Sequence changes in an antibody Fv designed against a DUF3107 protein

Target, a DUF3107 domain-containing protein from Actinomycetota (possibly one domain of it): MDIRIGVSHATREISLEMPDDDKSISKTKSAVEAALAGESAILWLTDKRGKETAIPSAKIAFVEFGAPNGDRKMGFGS

Starting Fv: VH: QVQLVQSGAEVKKPGASVKVSCKASGYTFSRHRINWMRQAPGQGLEWMGWISPLLGKTKYADKFQGRVTFTLDTSISTAYMELSRLRSDDTAVYYCARIDRASFGFAYWGQGTLVTVSS VL: DVVMTQSPLSLPVTLGQPASISCRSSQSLVDKDGNTRLHWYLQKPGQSPQLLIYKASNRASGVPDRFSGSGSGTDFTLKISRVEAEDVGVYYCMQDIQSPYTFGQGTKLEIK

Folding the sequences together gives this model.
Amino acid sequence: MDIRIGVSHATREISLEMPDDDKSISKTKSAVEAALAGESAILWLTDKRGKETAIPSAKIAFVEFGAPNGDRKMGFGS
Amino acid sequence: QVQLVQSGAEVKKPGASVKVSCKASGYTFSRHRINWMRQAPGQGLEWMGWISPLLGKTKYADKFQGRVTFTLDTSISTAYMELSRLRSDDTAVYYCARIDRASFGFAYWGQGTLVTVSS
Amino acid sequence: DVVMTQSPLSLPVTLGQPASISCRSSQSLVDKDGNTRLHWYLQKPGQSPQLLIYKASNRASGVPDRFSGSGSGTDFTLKISRVEAEDVGVYYCMQDIQSPYTFGQGTKLEIK
Repeated sequence: MDIRIGVSHATREISLEMPDDDKSISKTKSAVEAALAGESAILWLTDKRGKETAIPSAKIAFVEFGAPNGDRKMGFGS
Repeated sequence: QVQLVQSGAEVKKPGASVKVSCKASGYTFSRHRINWMRQAPGQGLEWMGWISPLLGKTKYADKFQGRVTFTLDTSISTAYMELSRLRSDDTAVYYCARIDRASFGFAYWGQGTLVTVSS
Repeated sequence: DVVMTQSPLSLPVTLGQPASISCRSSQSLVDKDGNTRLHWYLQKPGQSPQLLIYKASNRASGVPDRFSGSGSGTDFTLKISRVEAEDVGVYYCMQDIQSPYTFGQGTKLEIK
């Protein structure tokens, strides 16, 4: 599952390729939602290759989840 | 620029239900929970719960569990709070609110909706 | 549930004089990230609440610097260095460290 994260005061979006199984998708959406709601101060995401990204929740401008059909190539090239 | 506009005042009889709307503008509706609070006349504020457009999930304060339902119409950026089996002590001003993520405080409030429950 | 206790509940103040409002929580409001999850709101007559202070000591946007918050753990104070007529209303402390989010009883500030 591709996600794109807008960060305050950054000129580029962060693009991550997250695990695609139903449990991982649910965990990712729950972590993002909790960060946007202020329940966690830092959003930690682990992509499908095991790379960890940490983003201060107060700096998140937006999060976009990949297209419903799941084959949106432009999500990787941002 | 973030704005929450609520539906108008309502008068209900005991045992009825009420549905209050909260129309959001000035931000991406799916990115933020809508919280609901109420305030009985001359009383303090009471948190009722939230709805997450992103997750399609709700959290209700235990006091309201089984009587309150939060719903959404995302096509018009609107949240709804429905309270059933109304009693006279449900008379209150009902507010929707959204956090500001820089502060995580409730920086944005609707104007409030007075619901009066009387026989 | 976290109980929030304010004092005083009624606060008559002479214009230009300082005011102080106390808030105590039944448990620590410091979260796992070190943030103090205590906020202050002012509800002016006939209005919705407005955020004054977040995370114990930070002024919200547009709040005059005569408002200050302090405290740690379970004991918190809101101070107004010089009360103005526009400060009339009810002041609430609120915690969001855990559900249900809870408010203090309110402190009604009036000009005497």

Binder residues are marked HC (heavy chain) or LC (light chain), and unmarked residues belong to the target. Numbering is sequential along each chain. Structures and the effects of swaps alike were predicted by a model, not measured.

The site comprised a helix spanning Lys29 to Ala37, the following loop from Gly38 to Ala41, and residues between Ser57 and Phe65. Initially, HC Arg33 formed salt bridges with Glu33 and Glu39, the second HC binding loop lay against the helix, and the first LC binding loop hydrogen-bonded to the target loop's backbone. Each candidate was compared with its parent sequence, the best design at that point.

Candidate 1 combined HC Arg31Lys, HC Ser52Ile and HC Leu55Phe. The arginine had grazed Leu36, Phe62 and Val63, the serine had hydrogen-bonded to Glu33, and the leucine had rested against Lys29, Ser30 and Glu33. Computed binding went down sharply, and no reliable complex emerged. Isoleucine lacks serine's hydroxyl, a possible cause that could not be separated from the other swaps.

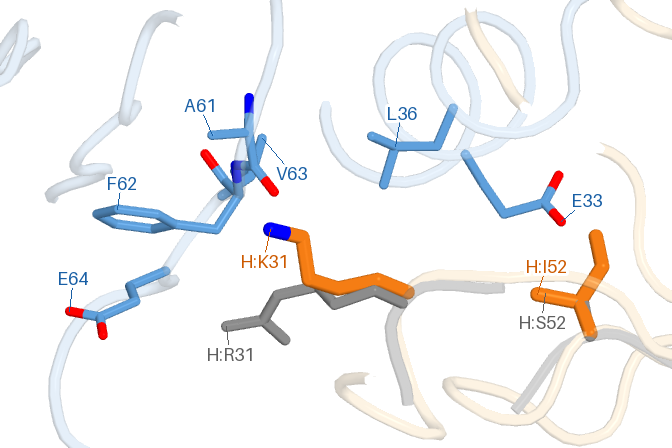
HC Arg31Lys and HC Ser52Ile overlaid on the parent pose, with old side chains gray, new ones orange, and target residues including Glu33 and Leu36 blue. Only one of the repeated predictions is pictured each time, with dashes for its possible hydrogen bonds; the text counts only contacts that most of the models share.

Candidate 2 carried HC Leu55Tyr, HC Arg101Ile and LC Lys32Gln. The leucine had lain on the helix, the arginine had contacted Leu36 and hydrogen-bonded to the Ile60 backbone, and the lysine had brushed Ser40. The calculation strongly disfavored the set. Its placement was uncertain, perhaps partly because an isoleucine side chain cannot donate arginine's hydrogen bond.

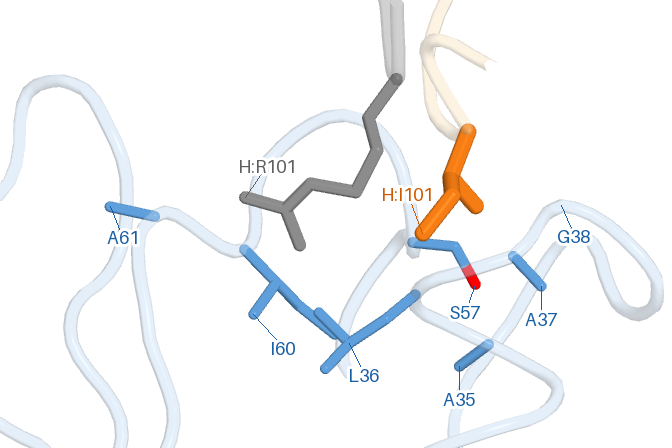
HC Arg101Ile overlaid on the parent pose near Leu36, Ser57 and Ile60.

Candidate 3 introduced HC Arg101Tyr, LC Asp33Tyr and LC Asn35Val. The arginine and aspartate had bonded to the backbones of Ile60 and Ala41, respectively, while the asparagine had just reached Ala41. It scored far below the parent sequence, without a dependable arrangement. Disturbing backbone bonds from both chains at once may have been responsible.

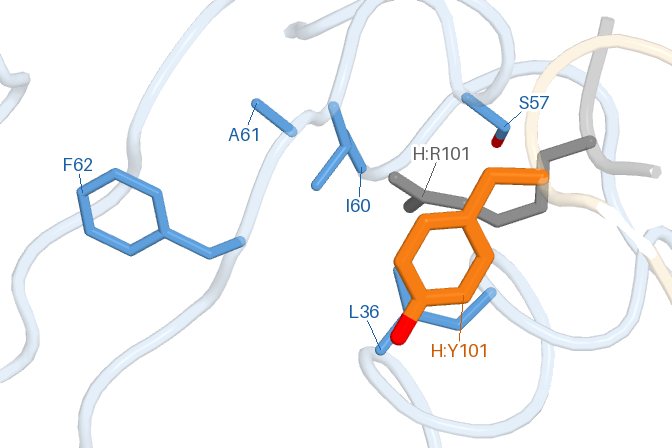
HC Arg101Tyr with Leu36, Ile60 and Ala61.

Candidate 4 contained HC Leu55Arg, HC Arg101Trp and LC Asn35Trp, at positions that had met the helix, Leu36 and Ile60, and the edge of Ala41, respectively. These swaps were expected to hurt greatly. New contacts could not be assigned, although the bulky replacements may have been hard to accommodate.

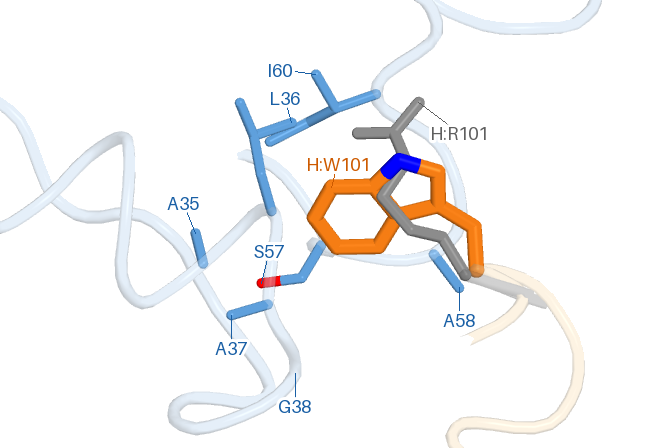
HC Arg101Trp superimposed on the parent pose beside Leu36, Ser57 and Ile60.

Candidate 5 made the single swap HC Arg31Leu, where arginine had only skimmed Leu36, Phe62 and Val63. Computed binding went up, and this became the parent sequence. The leucine settled against Leu36, although HC Ser52 lost its packing with Glu33. A nonpolar side chain probably suited this hydrophobic patch better than a charged one.

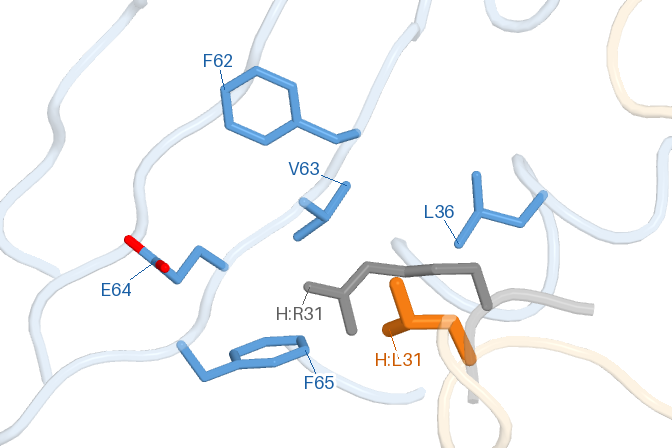
HC Arg31Leu with Leu36, Phe62 and Val63.

Candidate 6 combined HC Leu54Lys, HC Ile99Asp and HC Arg101Lys. The leucine had touched Glu33 and Phe65, and the isoleucine Ala37. The arginine, still against Leu36, now bonded to the Ala61 backbone. The set was heavily disfavored by the calculation and could not be placed reliably. Putting charges against nonpolar Phe65 and Ala37 was a plausible cost.

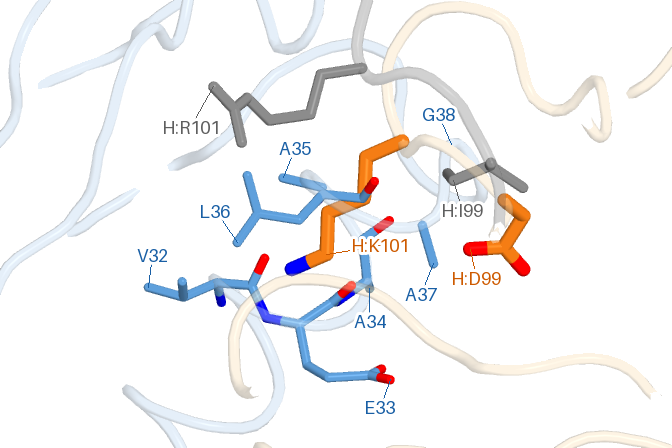
HC Arg101Lys and HC Ile99Asp overlaid on the parent pose near Leu36 and Ala37.

Candidate 7 carried HC Leu55Asn, HC Ile99Met and HC Arg101Ile, replacing residues that together had covered the helix from Lys29 to Ala37 and bonded to Ala61. It scored far below its parent and yielded no trustworthy geometry. Altered helix packing and the missing arginine hydrogen bond could both have contributed.

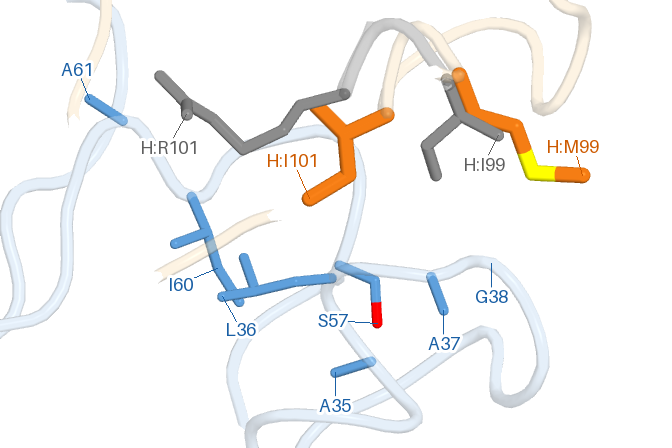
HC Arg101Ile and HC Ile99Met with Leu36, Ala37 and Ala61.

Candidate 8 introduced HC Leu54Phe, HC Phe104Leu and LC Asp33Glu. The old leucine had contacted Glu33 and Phe65, the phenylalanine Gly38 and Ser57, and the aspartate Ala41. The calculation favored this set, and all three swaps were kept. HC Phe54 added contacts with Val32 and Leu36, while HC Leu104 retained only Gly38. LC Glu33 kept its Ala41 contacts, reached Ser40 and added a backbone hydrogen bond with Ile42. Nearby, HC Arg101 gained a bond to the Leu36 backbone. The larger ring and longer acidic side chain may have filled the site better, but neither was tested alone.

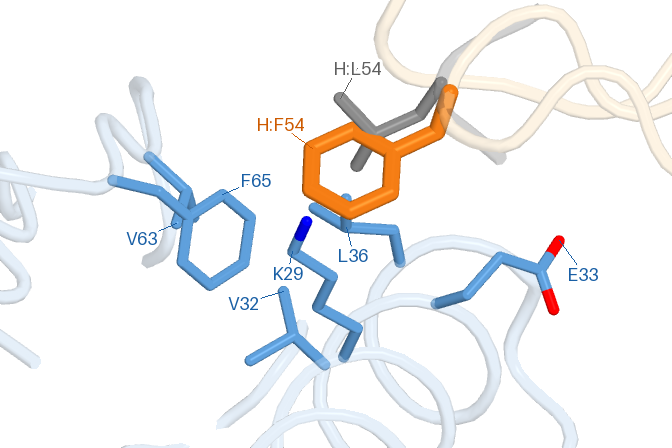
HC Leu54Phe near Val32, Leu36 and Phe65, with the old binder overlaid on the new pose.

Candidate 9 comprised HC Ser30Thr, HC Ala102Glu and LC Asn35Ile. The serine had lacked a consistent partner, the alanine had grazed Ala58, and the asparagine Ala41. Computed binding was essentially unchanged, so the parent sequence stayed. The threonine met Phe76, the glutamate lay against Ala58, and the isoleucine remained peripheral. HC Arg101 lost a bond to the Ser57 backbone, possibly offsetting the added packing.

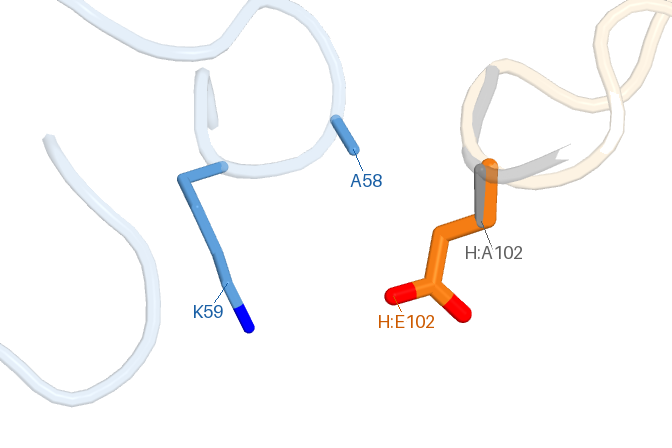
HC Ala102Glu with Ala58 and Lys59.

Candidate 10 contained HC Leu31Asn, HC Arg33Lys and HC Leu55Val. HC Leu31 had touched Leu36, HC Arg33 had bridged Glu33 and Glu39, and HC Leu55 had contacted Lys29 and Glu33. The combination was expected to hurt severely, and its binding mode was unresolved. Lysine keeps the charge but may not span two carboxylates as arginine can, and the other swaps probably reduced nonpolar packing.

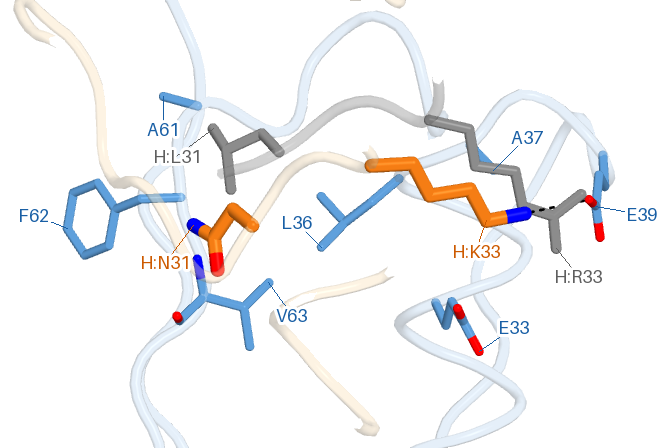
HC Arg33Lys and HC Leu31Asn with Glu33, Leu36 and Glu39.

Candidate 11 combined HC Gly56Ile, HC Ala102Glu and LC Asp96Asn. The alanine had lightly touched Ala58, and the other two had made no persistent contact. It scored above the parent sequence and replaced it. HC Glu102 rested on Ala58, while HC Ile56 and LC Asn96 still lacked steady partners. The same Ala58 contact had appeared in candidate 9 without net benefit, so the contacts did not explain this gain.

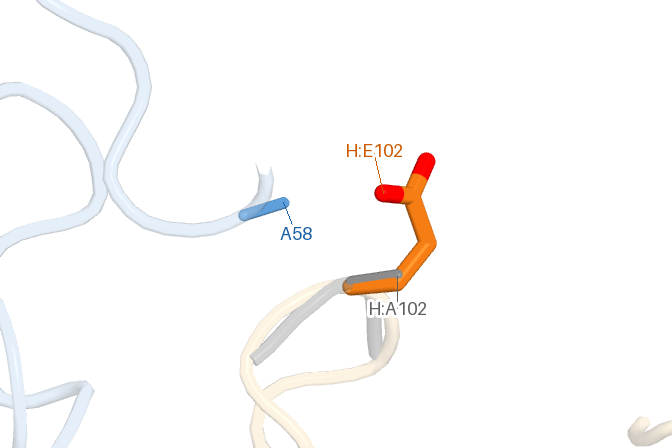
HC Ala102Glu beside Ala58.

Candidate 12 tested HC Thr28Gln, where threonine had brushed Gly77. It scored about level with its parent and was not retained. The glutamine only skimmed Ala61 and Phe62, suggesting that this rim position contributed little with either residue.

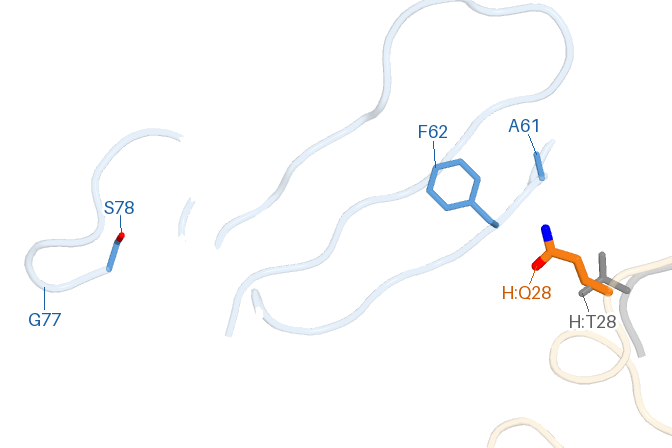
HC Thr28Gln with Ala61, Phe62 and Gly77.

Candidate 13 tested HC Leu55Ile, where leucine had lain against Lys29 and Glu33. The calculation showed no clear preference, and leucine stayed. Isoleucine made the same contacts, presumably because it matches leucine in size and hydrophobicity.

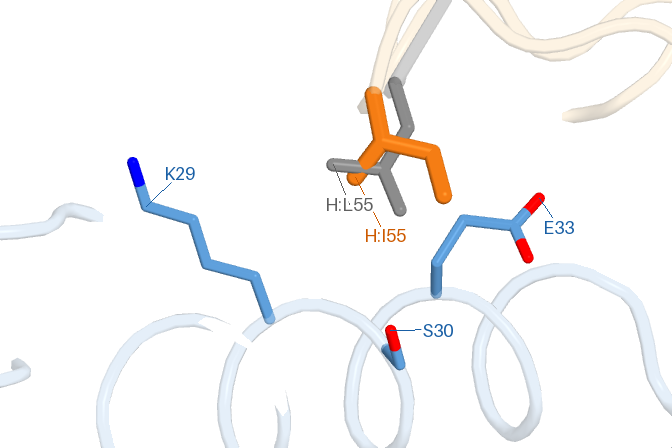
HC Leu55Ile with Lys29, Ser30 and Glu33.

Candidate 14 carried HC Trp50Leu, HC Ser52Met and LC Arg37His. The tryptophan had grazed Glu39, the serine had bonded to Glu33, and the arginine to the Gly38 and Glu39 backbone. Computed binding went down steeply. The leucine had no stable contact, the methionine touched Glu33 without a hydrogen bond, and the histidine scarcely reached the loop. The lost bonds probably outweighed a new one between LC Tyr101 and Glu39.

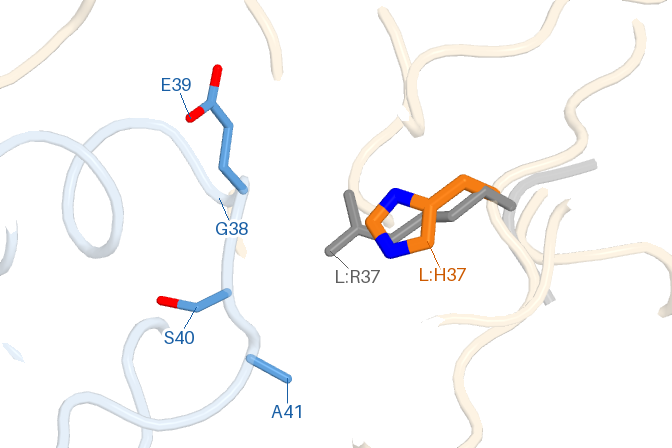
LC Arg37His with Gly38, Glu39 and Ser40.

Candidate 15 introduced HC Ser30Trp, HC Glu102Asn and LC Arg37Lys. The serine had brushed Gly77, the glutamate had rested on Ala58, and the arginine had bonded to Gly38 and Glu39. It scored below the parent sequence. The tryptophan and asparagine only grazed Val63 and Ala58, respectively, and the lysine kept just the Glu39 bond. Although HC Arg101 regained its Ser57 bond, weaker engagement of Gly38 and Ala58 may explain the decline.

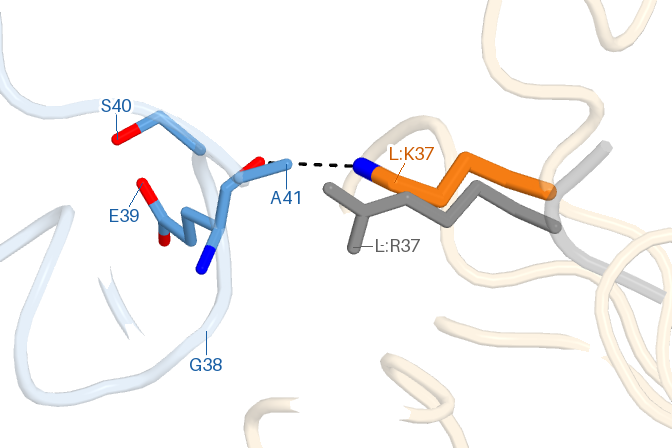
LC Arg37Lys with Gly38, Glu39 and Ala41.

The best design overall was candidate 11, which scored far above the start and had a confidently predicted interface. It carried HC Arg31Leu, HC Leu54Phe, HC Gly56Ile, HC Ala102Glu, HC Phe104Leu, LC Asp33Glu and LC Asp96Asn.

Final Fv: VH: QVQLVQSGAEVKKPGASVKVSCKASGYTFSLHRINWMRQAPGQGLEWMGWISPFLIKTKYADKFQGRVTFTLDTSISTAYMELSRLRSDDTAVYYCARIDRESLGFAYWGQGTLVTVSS VL: DVVMTQSPLSLPVTLGQPASISCRSSQSLVDKEGNTRLHWYLQKPGQSPQLLIYKASNRASGVPDRFSGSGSGTDFTLKISRVEAEDVGVYYCMQNIQSPYTFGQGTKLEIK

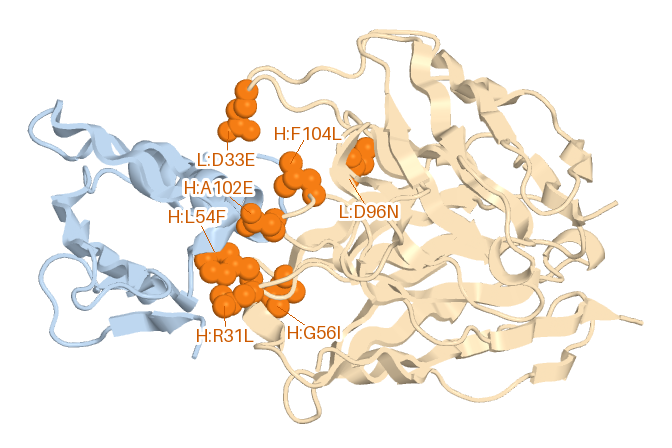
The final complex, with the target pale blue, the binder pale orange, and side chains differing from the start as orange spheres.

Against this target, the predictions favored nonpolar packing around Leu36, supplied by HC Leu31 and HC Phe54, although only the leucine's benefit was isolated. Either leucine or isoleucine suited HC position 55 beside Lys29 and Glu33. The favored polar network paired HC Arg33 with Glu33 and Glu39, kept the small hydroxyl side chain of HC Ser52 at Glu33, and used the long side chains of HC Arg101, LC Glu33 and LC Arg37 to reach the target backbone. Every candidate that replaced HC Ser52 or one of those three arginines was disfavored, even with lysine standing in for arginine, though always alongside other swaps. The predictions therefore argued against removing or shortening these hydrogen-bond donors and, more tentatively, against placing charges at the nonpolar contacts made by HC positions 31, 54, 55 and 99.